The target is a nucleoside triphosphate pyrophosphatase from the PVC group, possibly a single domain of it: MRKKLILASGSPRRAKILASLGIPFEVVRTDAEEVSWPHDPVRTVEENARAKGAAARKLFPSPDVDILSADTIVWHAGRIYGKPRDLDEARRFLGELSGNTHVVYTAVALNGAVRVEESHVTFRKLTDALLEDYVARVRPTDRAGAYDIDESGDLIVSHWEGSYENIMGLPVEPLREWGLV

The starting design was a 71-residue helical minibinder: MSEEEKREEYQDLLFELLEMAQEDEDDELFSFLSDEFANPPEDEEELNRRLEEVKKKYEAALERRRRRRAQ

Predicted structure:
């Protein structure tokens, strides 16, 4: 019998990945304060994933409960792109990423152990019309870099290297290495 | 509709509801979804029942969103 698994995230994309792997889990929200190390994207995602896991552990202190948490950022031109504040910022993010290759870092934490994965994503050159259509359709304020590769991603992404699931926000290989799948 | 198609529809509705629950900060809906993810339906009879329940939740969530947007 597998231990009870808590996904300490309200992200539907992370829930989708876990469900596709056939793993039962509970979802919980945490109010862990997110931090930013503007010059250190790896440290940023590691600390945030760990903080979310620690907050969930306070709610579920039993060692018989596995706690999985994650944090995702987009890194481009020396800048971290988190969740845009509104649709205007989402448009600005997409315009800055247009025609460029950026890095997606996701940290996943299981019971305090942390892994960071990176993927490289190249955007098509986005016309103003496509950008407006994408923002209106997707309304991408709840995702890093103002986009979701799994939601009309073929409109904006030319190609990627690395884990697709990492770009979505939950890399699977660390989960396999930890024995969750 | 095949069992596979029903399972896909059921999961898609759960993900859409989770997005709504997160955006709307709907604790009751979030708790319902947590139970659904933790206890997947084991056979087609249970899947049918769960799918009907989830569809009702989905329609209710859309209706609440329509009322908020109209105000």
């Amino acid at each position: 019998m597998r231990k009870k698994l808590i996904l300490a995230s309200g992200s539907p994309r992370r829930a989708k990945i876990l469900a596709s792997l056939g793993i039962p889990f509970e979802v919980v929200r945490t109010d862990a304060e997110e931090v930013s190390w503007p010059h250190d994207p790896v440290r940023t995602v590691e600390e945030n994933a760990r903080a979310k896991g620690a907050a969930a552990r306070k709610l579920f202190p039993s060692p018989d409960v596995d706690i999985l948490s994650a944090d995702t950022i987009v890194w481009h031109a020396g800048r971290i792109y988190g969740k845009p504040r509104d649709l205007d910022e989402a448009r600005r993010f997409l315009g800055e990423l247009s025609g460029n290759t950026h890095v997606v870092y996701t940290a996943v934490a299981l019971n305090g152990a942390v892994r960071v994965e990176e993927s490289h994503v190249t955007f098509r050159k986005l016309t103003d019309a496509l950008l407006e259509d994408y923002v209106a359709r997707v309304r991408p304020t709840d995702r890093a870099g103002a986009y979701d590769i799994d939601e009309s991603g073929d409109l904006i992404v030319s190609h990627w290297e690395g884990s697709y699931e990492n770009i979505m926000g939950l890399p699977v290989e660390p989960l396999r290495e930890w024995g969750l799948v | 509709m095949s069992e596979e198609e029903k399972r896909e529809e059921y999961q898609d509705l759960l993900f859409e509801l989770l997005e709504m629950a997160q955006e709307d900060e709907d604790d009751e809906l979030f708790s319902f979804l947590s139970d659904e993810f933790a206890n997947p339906p084991e056979d087609e009879e249970e899947l049918n029942r769960r799918l009907e329940e989830v569809k009702k939740k989905y329609e209710a969530a859309l209706e609440r969103r329509r009322r908020r947007r109209a105000q």

All structures and binding effects here were computed, and none should be taken as an experimental result.

Two binder helices covered the site. On the first, Phe15 lay against the target's helical Ala15, Lys16 and Ala19, while Glu19 formed a salt bridge with target Arg143. The second followed the target's stretch from Phe25 to Arg29, contributing the rings of Phe30 and Phe37, hydrogen bonds to the target backbone, and a salt bridge from binder Asp27 to target Arg29.

The first trial paired L18M and F30H, and against the starting design it lost heavily on predicted binding. Binder Leu18 had touched target Pro12, and Phe30 had covered target Gly10, Val27, Val28 and Arg29. The variant had no reliable pose. A smaller, polar histidine may cover that patch poorly, but either edit could be responsible.

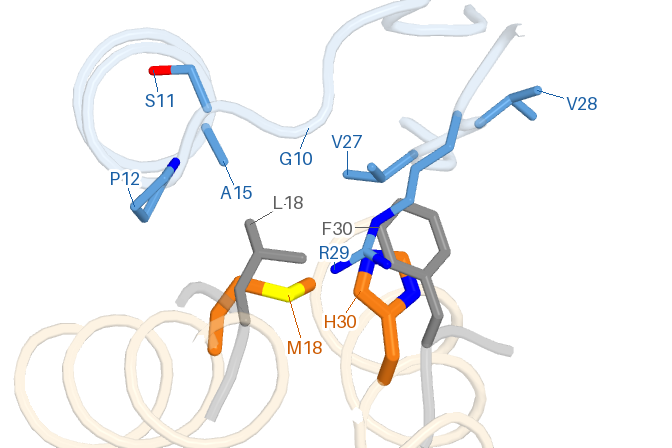
L18M and F30H near target Pro12, Val27 and Arg29, with old side chains gray, new ones orange and target residues blue. Only one of the repeated predictions is pictured each time, with dashes for its possible hydrogen bonds; a bond that most other predictions lack is treated as absent in the text.

For A38E, on the second helix, the predicted verdict was much worse binding. The backbone hydrogen bond to target Phe25 survived, but the new carboxylate sat near target Glu26, and binder Pro40 left target Pro24. Repulsion between the acids is a plausible cause.

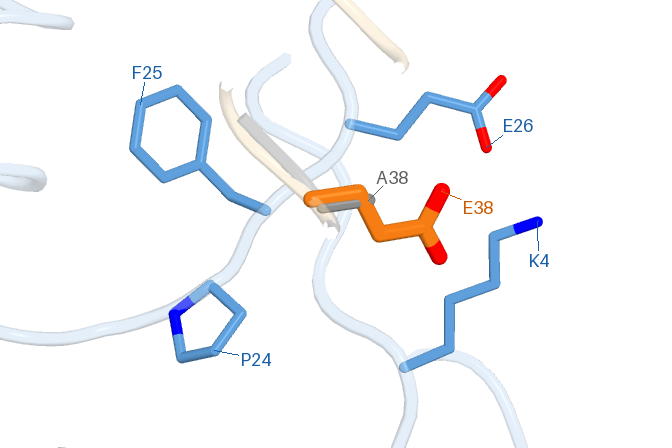
A38E beside target Pro24, Phe25 and Glu26.

With L18I and E19K, the modelled complex was far looser than the starting one. Both original residues had rested on target Pro12, and the variant could not be placed with confidence. Lysine would turn the salt bridge with target Arg143 into a repulsion, though isoleucine's different branching may also have mattered.

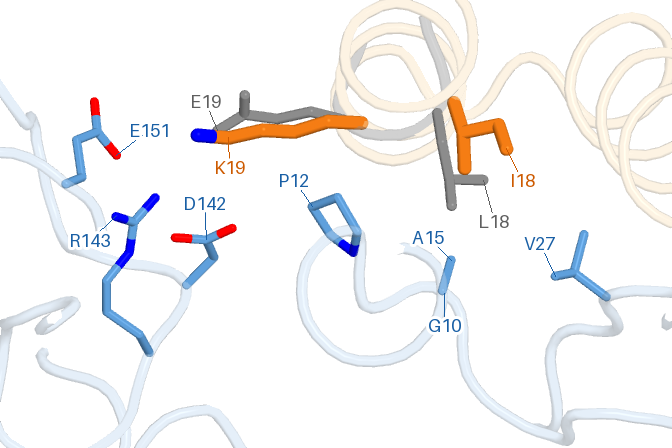
L18I and E19K laid onto the earlier design's pose, near target Pro12, Asp142 and Arg143.

Against the starting design, E36H won on predicted binding. Neither side chain at this second-helix position held a steady target contact, so there is no direct explanation. Elsewhere, binder Leu18 shifted from target Pro12 to Val27, and Gln22 gained a hydrogen bond to the backbone of target Gly10. Binder Glu25 replaced Gln22 against target Arg29, and Pro40 left target Pro24. This design became the current lead.

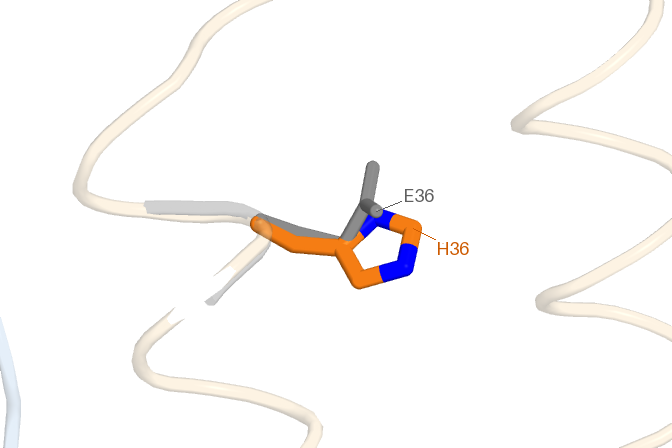
E36H, with no target residue close enough to draw.

The computed verdict on E19Q was steady binding. Glutamine kept the packing on target Pro12 but gave up both the salt bridge to target Arg143 and the like-charge pairing with Asp142. Those effects may have cancelled, and the edit was not kept.

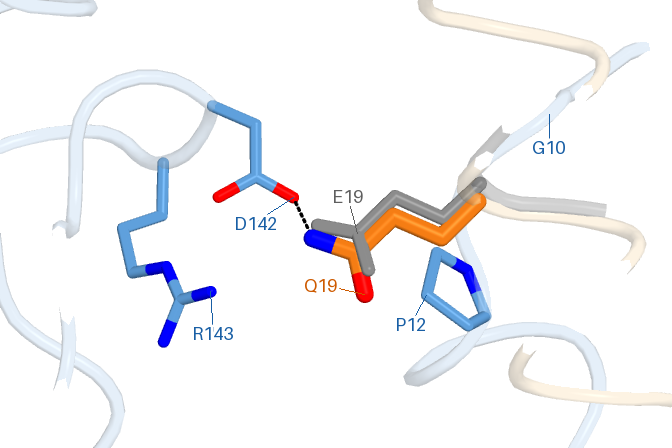
E19Q among target Pro12, Asp142 and Arg143.

The complex bearing Q22A was predicted to be much looser than with the current lead. On the first helix, glutamine had packed against and hydrogen bonded to target Gly10, which alanine only grazed. Binder Glu19 also lost its salt bridge. A methyl group is probably too short to engage this target loop.

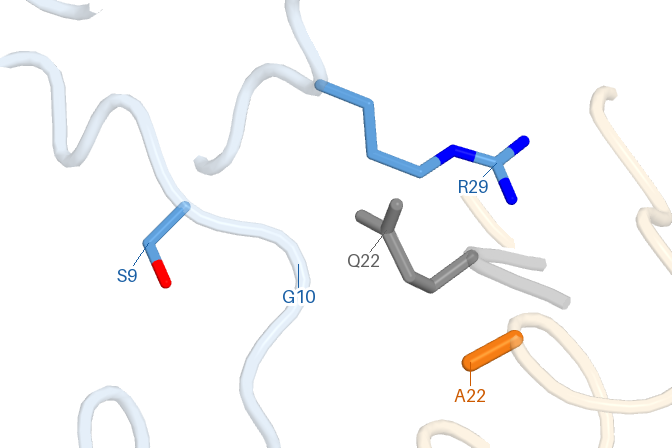
Q22A near target Ser9, Gly10 and Arg29.

Against the current lead, S34Y lost badly on modelled binding. Binder Ser34 had nestled against target Glu26 and hydrogen bonded to the backbone of Val27. No dependable pose emerged with tyrosine, suggesting too little room for a ring where the binder helix meets the target strand.

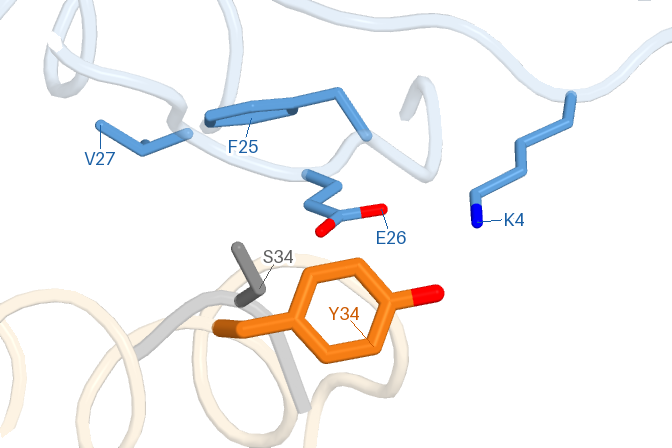
S34Y alongside target Phe25, Glu26 and Val27.

For F30W, predicted binding worsened. Tryptophan retained target Gly10, Val27 and Arg29 and added a hydrogen bond to the Val27 backbone, but lost Val28. Binder Phe15 and Leu18 each gave up some of their packing, so the larger ring may have disturbed the neighbouring helix's fit.

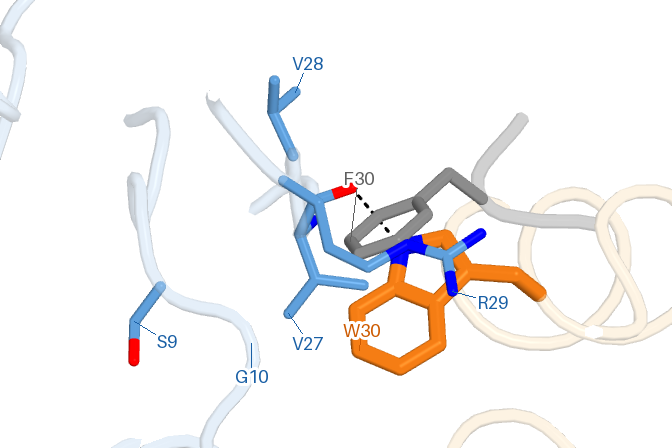
F30W with target Gly10, Val27, Val28 and Arg29.

With Q22D, the modelled complex was tighter than with the current lead. Aspartate still packed on target Gly10 but made no hydrogen bond to its backbone, so that bond appears dispensable. A compact acid might suit the surroundings of target Arg29, although no new salt bridge appeared to explain the gain. Q22D joined E36H in the current lead.

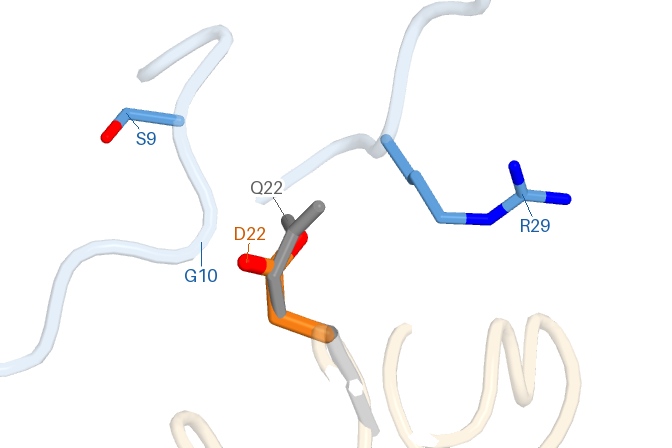
Q22D near target Ser9, Gly10 and Arg29.

Together, L33F and F37M fell far behind the current lead on predicted binding. Binder Leu33 had only brushed target Val27, whereas phenylalanine packed on it and on target Ala15. Methionine at 37 kept target Phe25 and reached Ala19, but lost Val27 and the backbone hydrogen bond to Phe25. A ring one turn earlier on the helix apparently could not stand in for Phe37, though the edits were not separated.

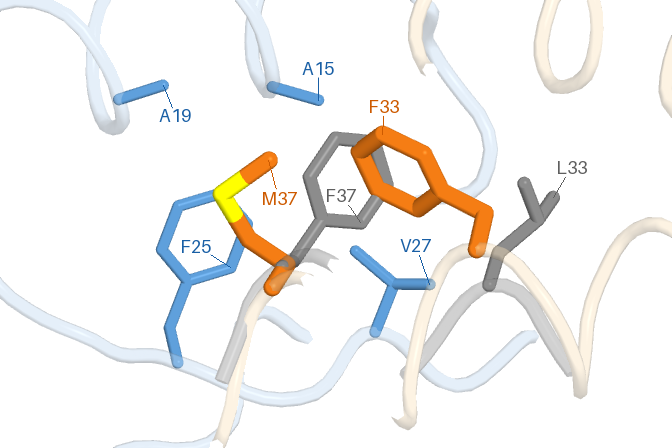
L33F and F37M facing target Ala15, Ala19, Phe25 and Val27.

The computed verdict on F15L with F37I was much weaker binding. The two rings had covered the target helix and the Phe25 and Val27 patch, respectively, and without them no convincing pose was found. Both replacements are hydrophobic, which suggests that size or shape mattered at one position or both.

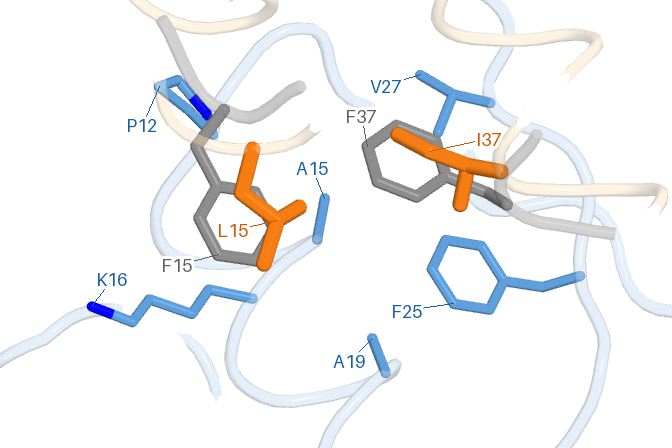
F15L and F37I near target Ala15, Lys16, Phe25 and Val27.

The complex carrying F15Q alone was expected to be looser than with the current lead. Glutamine kept target Lys16 and reached Pro12, but left Ala15 and Ala19. A polar amide is probably a poorer cover for those methyl groups than a flat, nonpolar ring.

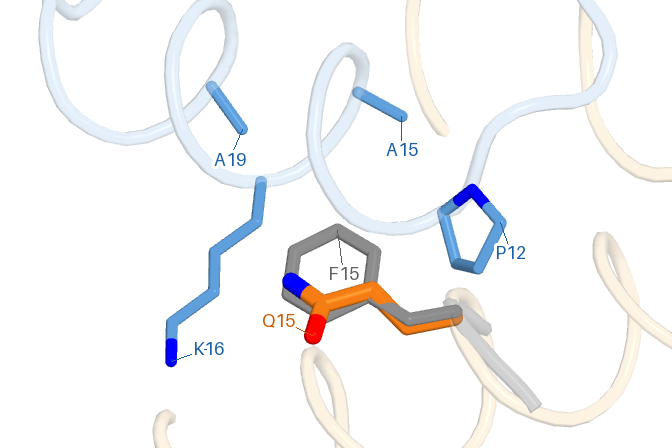
F15Q beside target Pro12, Ala15, Lys16 and Ala19.

Against the current lead, F30R with F37Y lost by a wide margin on predicted binding. Arginine abandoned the packing of binder Phe30 and put a positive charge near target Arg29. Tyrosine preserved the contacts of Phe37 and added target Ala15 and Ala19, which binder Phe15 lost. Both repulsion and competition between the rings could have contributed.

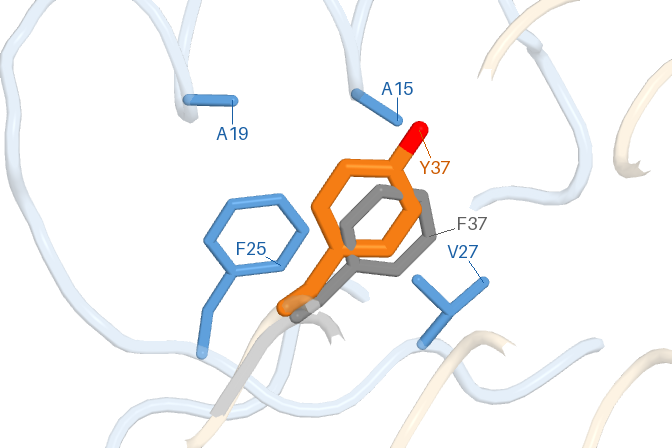
F37Y with target Ala15, Ala19, Phe25 and Val27.

For Q11Y with E19Q, predicted binding improved. On the first helix, Tyr11 packed on target Ala19, which Gln11 had scarcely reached. Binder Gln19 stayed on target Pro12, gave up the Arg143 salt bridge and hydrogen bonded to target Asp142, previously a like-charged neighbour. The earlier tie for E19Q points toward the tyrosine, but that trial used a different lead and lacked this hydrogen bond, so the credit is uncertain. Both edits were carried forward.

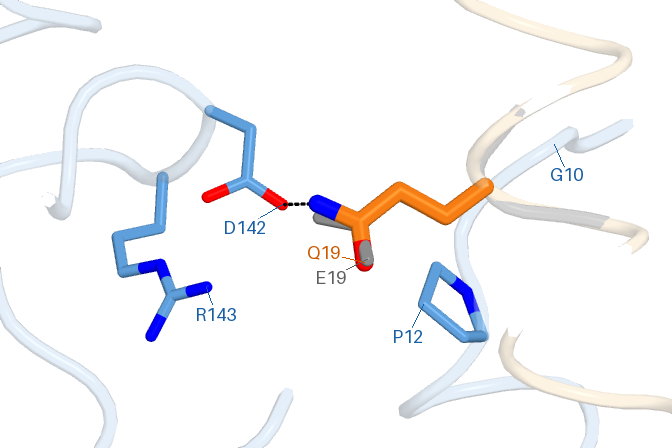
E19Q near target Pro12, Asp142 and Arg143.

With D22Y, the computed complex was far looser than with the current lead. Tyrosine kept the contact with target Gly10 and even added a hydrogen bond to target Lys83, so the contacts do not explain the loss. Taken with the other variants, it suggests that this position prefers a polar side chain of moderate size.

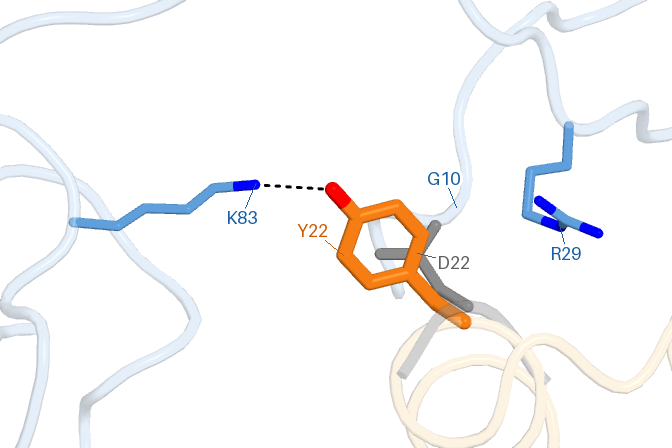
D22Y among target Gly10, Arg29 and Lys83.

On its own, F37Y lost heavily to the current lead on predicted binding. Binder Phe37 had packed on target Phe25 and Val27, while the tyrosine variant had no trustworthy pose. The only difference was a hydroxyl, which may be costly to accommodate on this nonpolar patch.

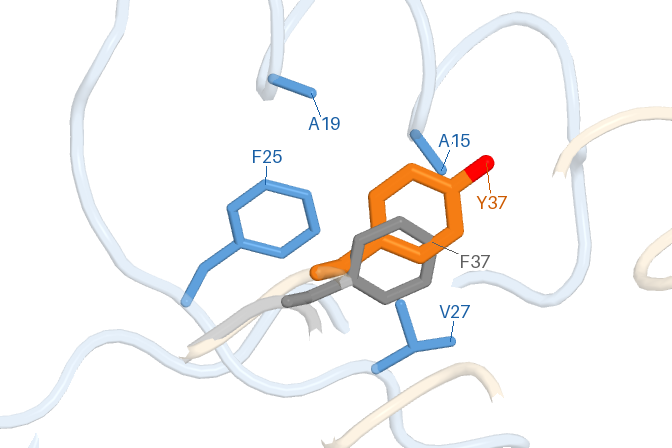
F37Y beside target Ala15, Ala19, Phe25 and Val27.

The modelled verdict on D35Y was essentially unchanged binding. Neither residue made lasting contact with the target from this second-helix position, which probably explains why so large a change was tolerated. The edit was not kept.

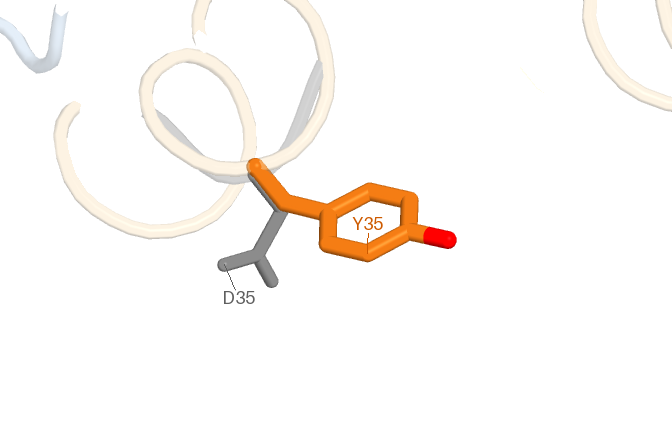
D35Y, with no target residue near enough to show.

The complex bearing S2T and E59A was predicted to be about as tight as with the current lead. These binder positions, in the opening loop and the third helix, had no steady target contact before or after. Neither edit was retained.

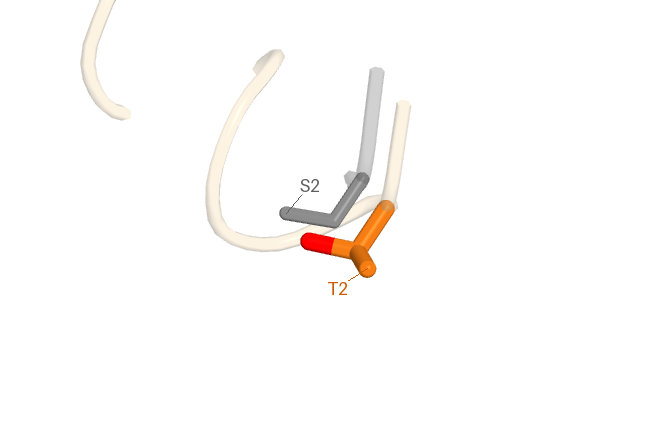
S2T, with no target residue within drawing range.

The best design overall carried Q11Y, E19Q, Q22D and E36H. It had a confidently modelled interface and was predicted to bind far better than the start.

Its sequence was: MSEEEKREEYYDLLFELLQMADEDEDDELFSFLSDHFANPPEDEEELNRRLEEVKKKYEAALERRRRRRAQ

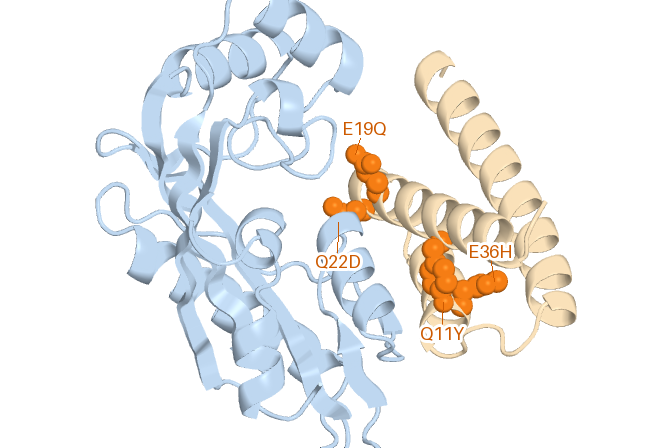
The whole final complex, with the target pale blue, the binder pale orange and the side chains that differ from the start as orange spheres.

For this target, the predictions favor a binder built around three phenylalanines: Phe15 on the target helix at Ala15, Lys16 and Ala19, Phe30 across target Gly10 and Val27 to Arg29, and Phe37 on target Phe25 and Val27. Every variant that replaced one of them fared worse, even with another aromatic. Along the target strand, they favor the binder's small Ser34 and Ala38, both hydrogen bonded to the target backbone. Binder Leu18 and the salt bridge from Asp27 to target Arg29 remained in the interface, though neither was tested alone.

Around that core, the predictions favor aspartate at binder position 22, tyrosine at 11 together with a neutral amide at 19, and histidine at 36 for reasons the contacts leave open. They argue against bulk at 34, a tiny or aromatic residue at 22, and an acid at 38 beside target Glu26. Positive charges at 19 and 30, close to the target's arginines, also look unfavorable, although each was tried only alongside another edit.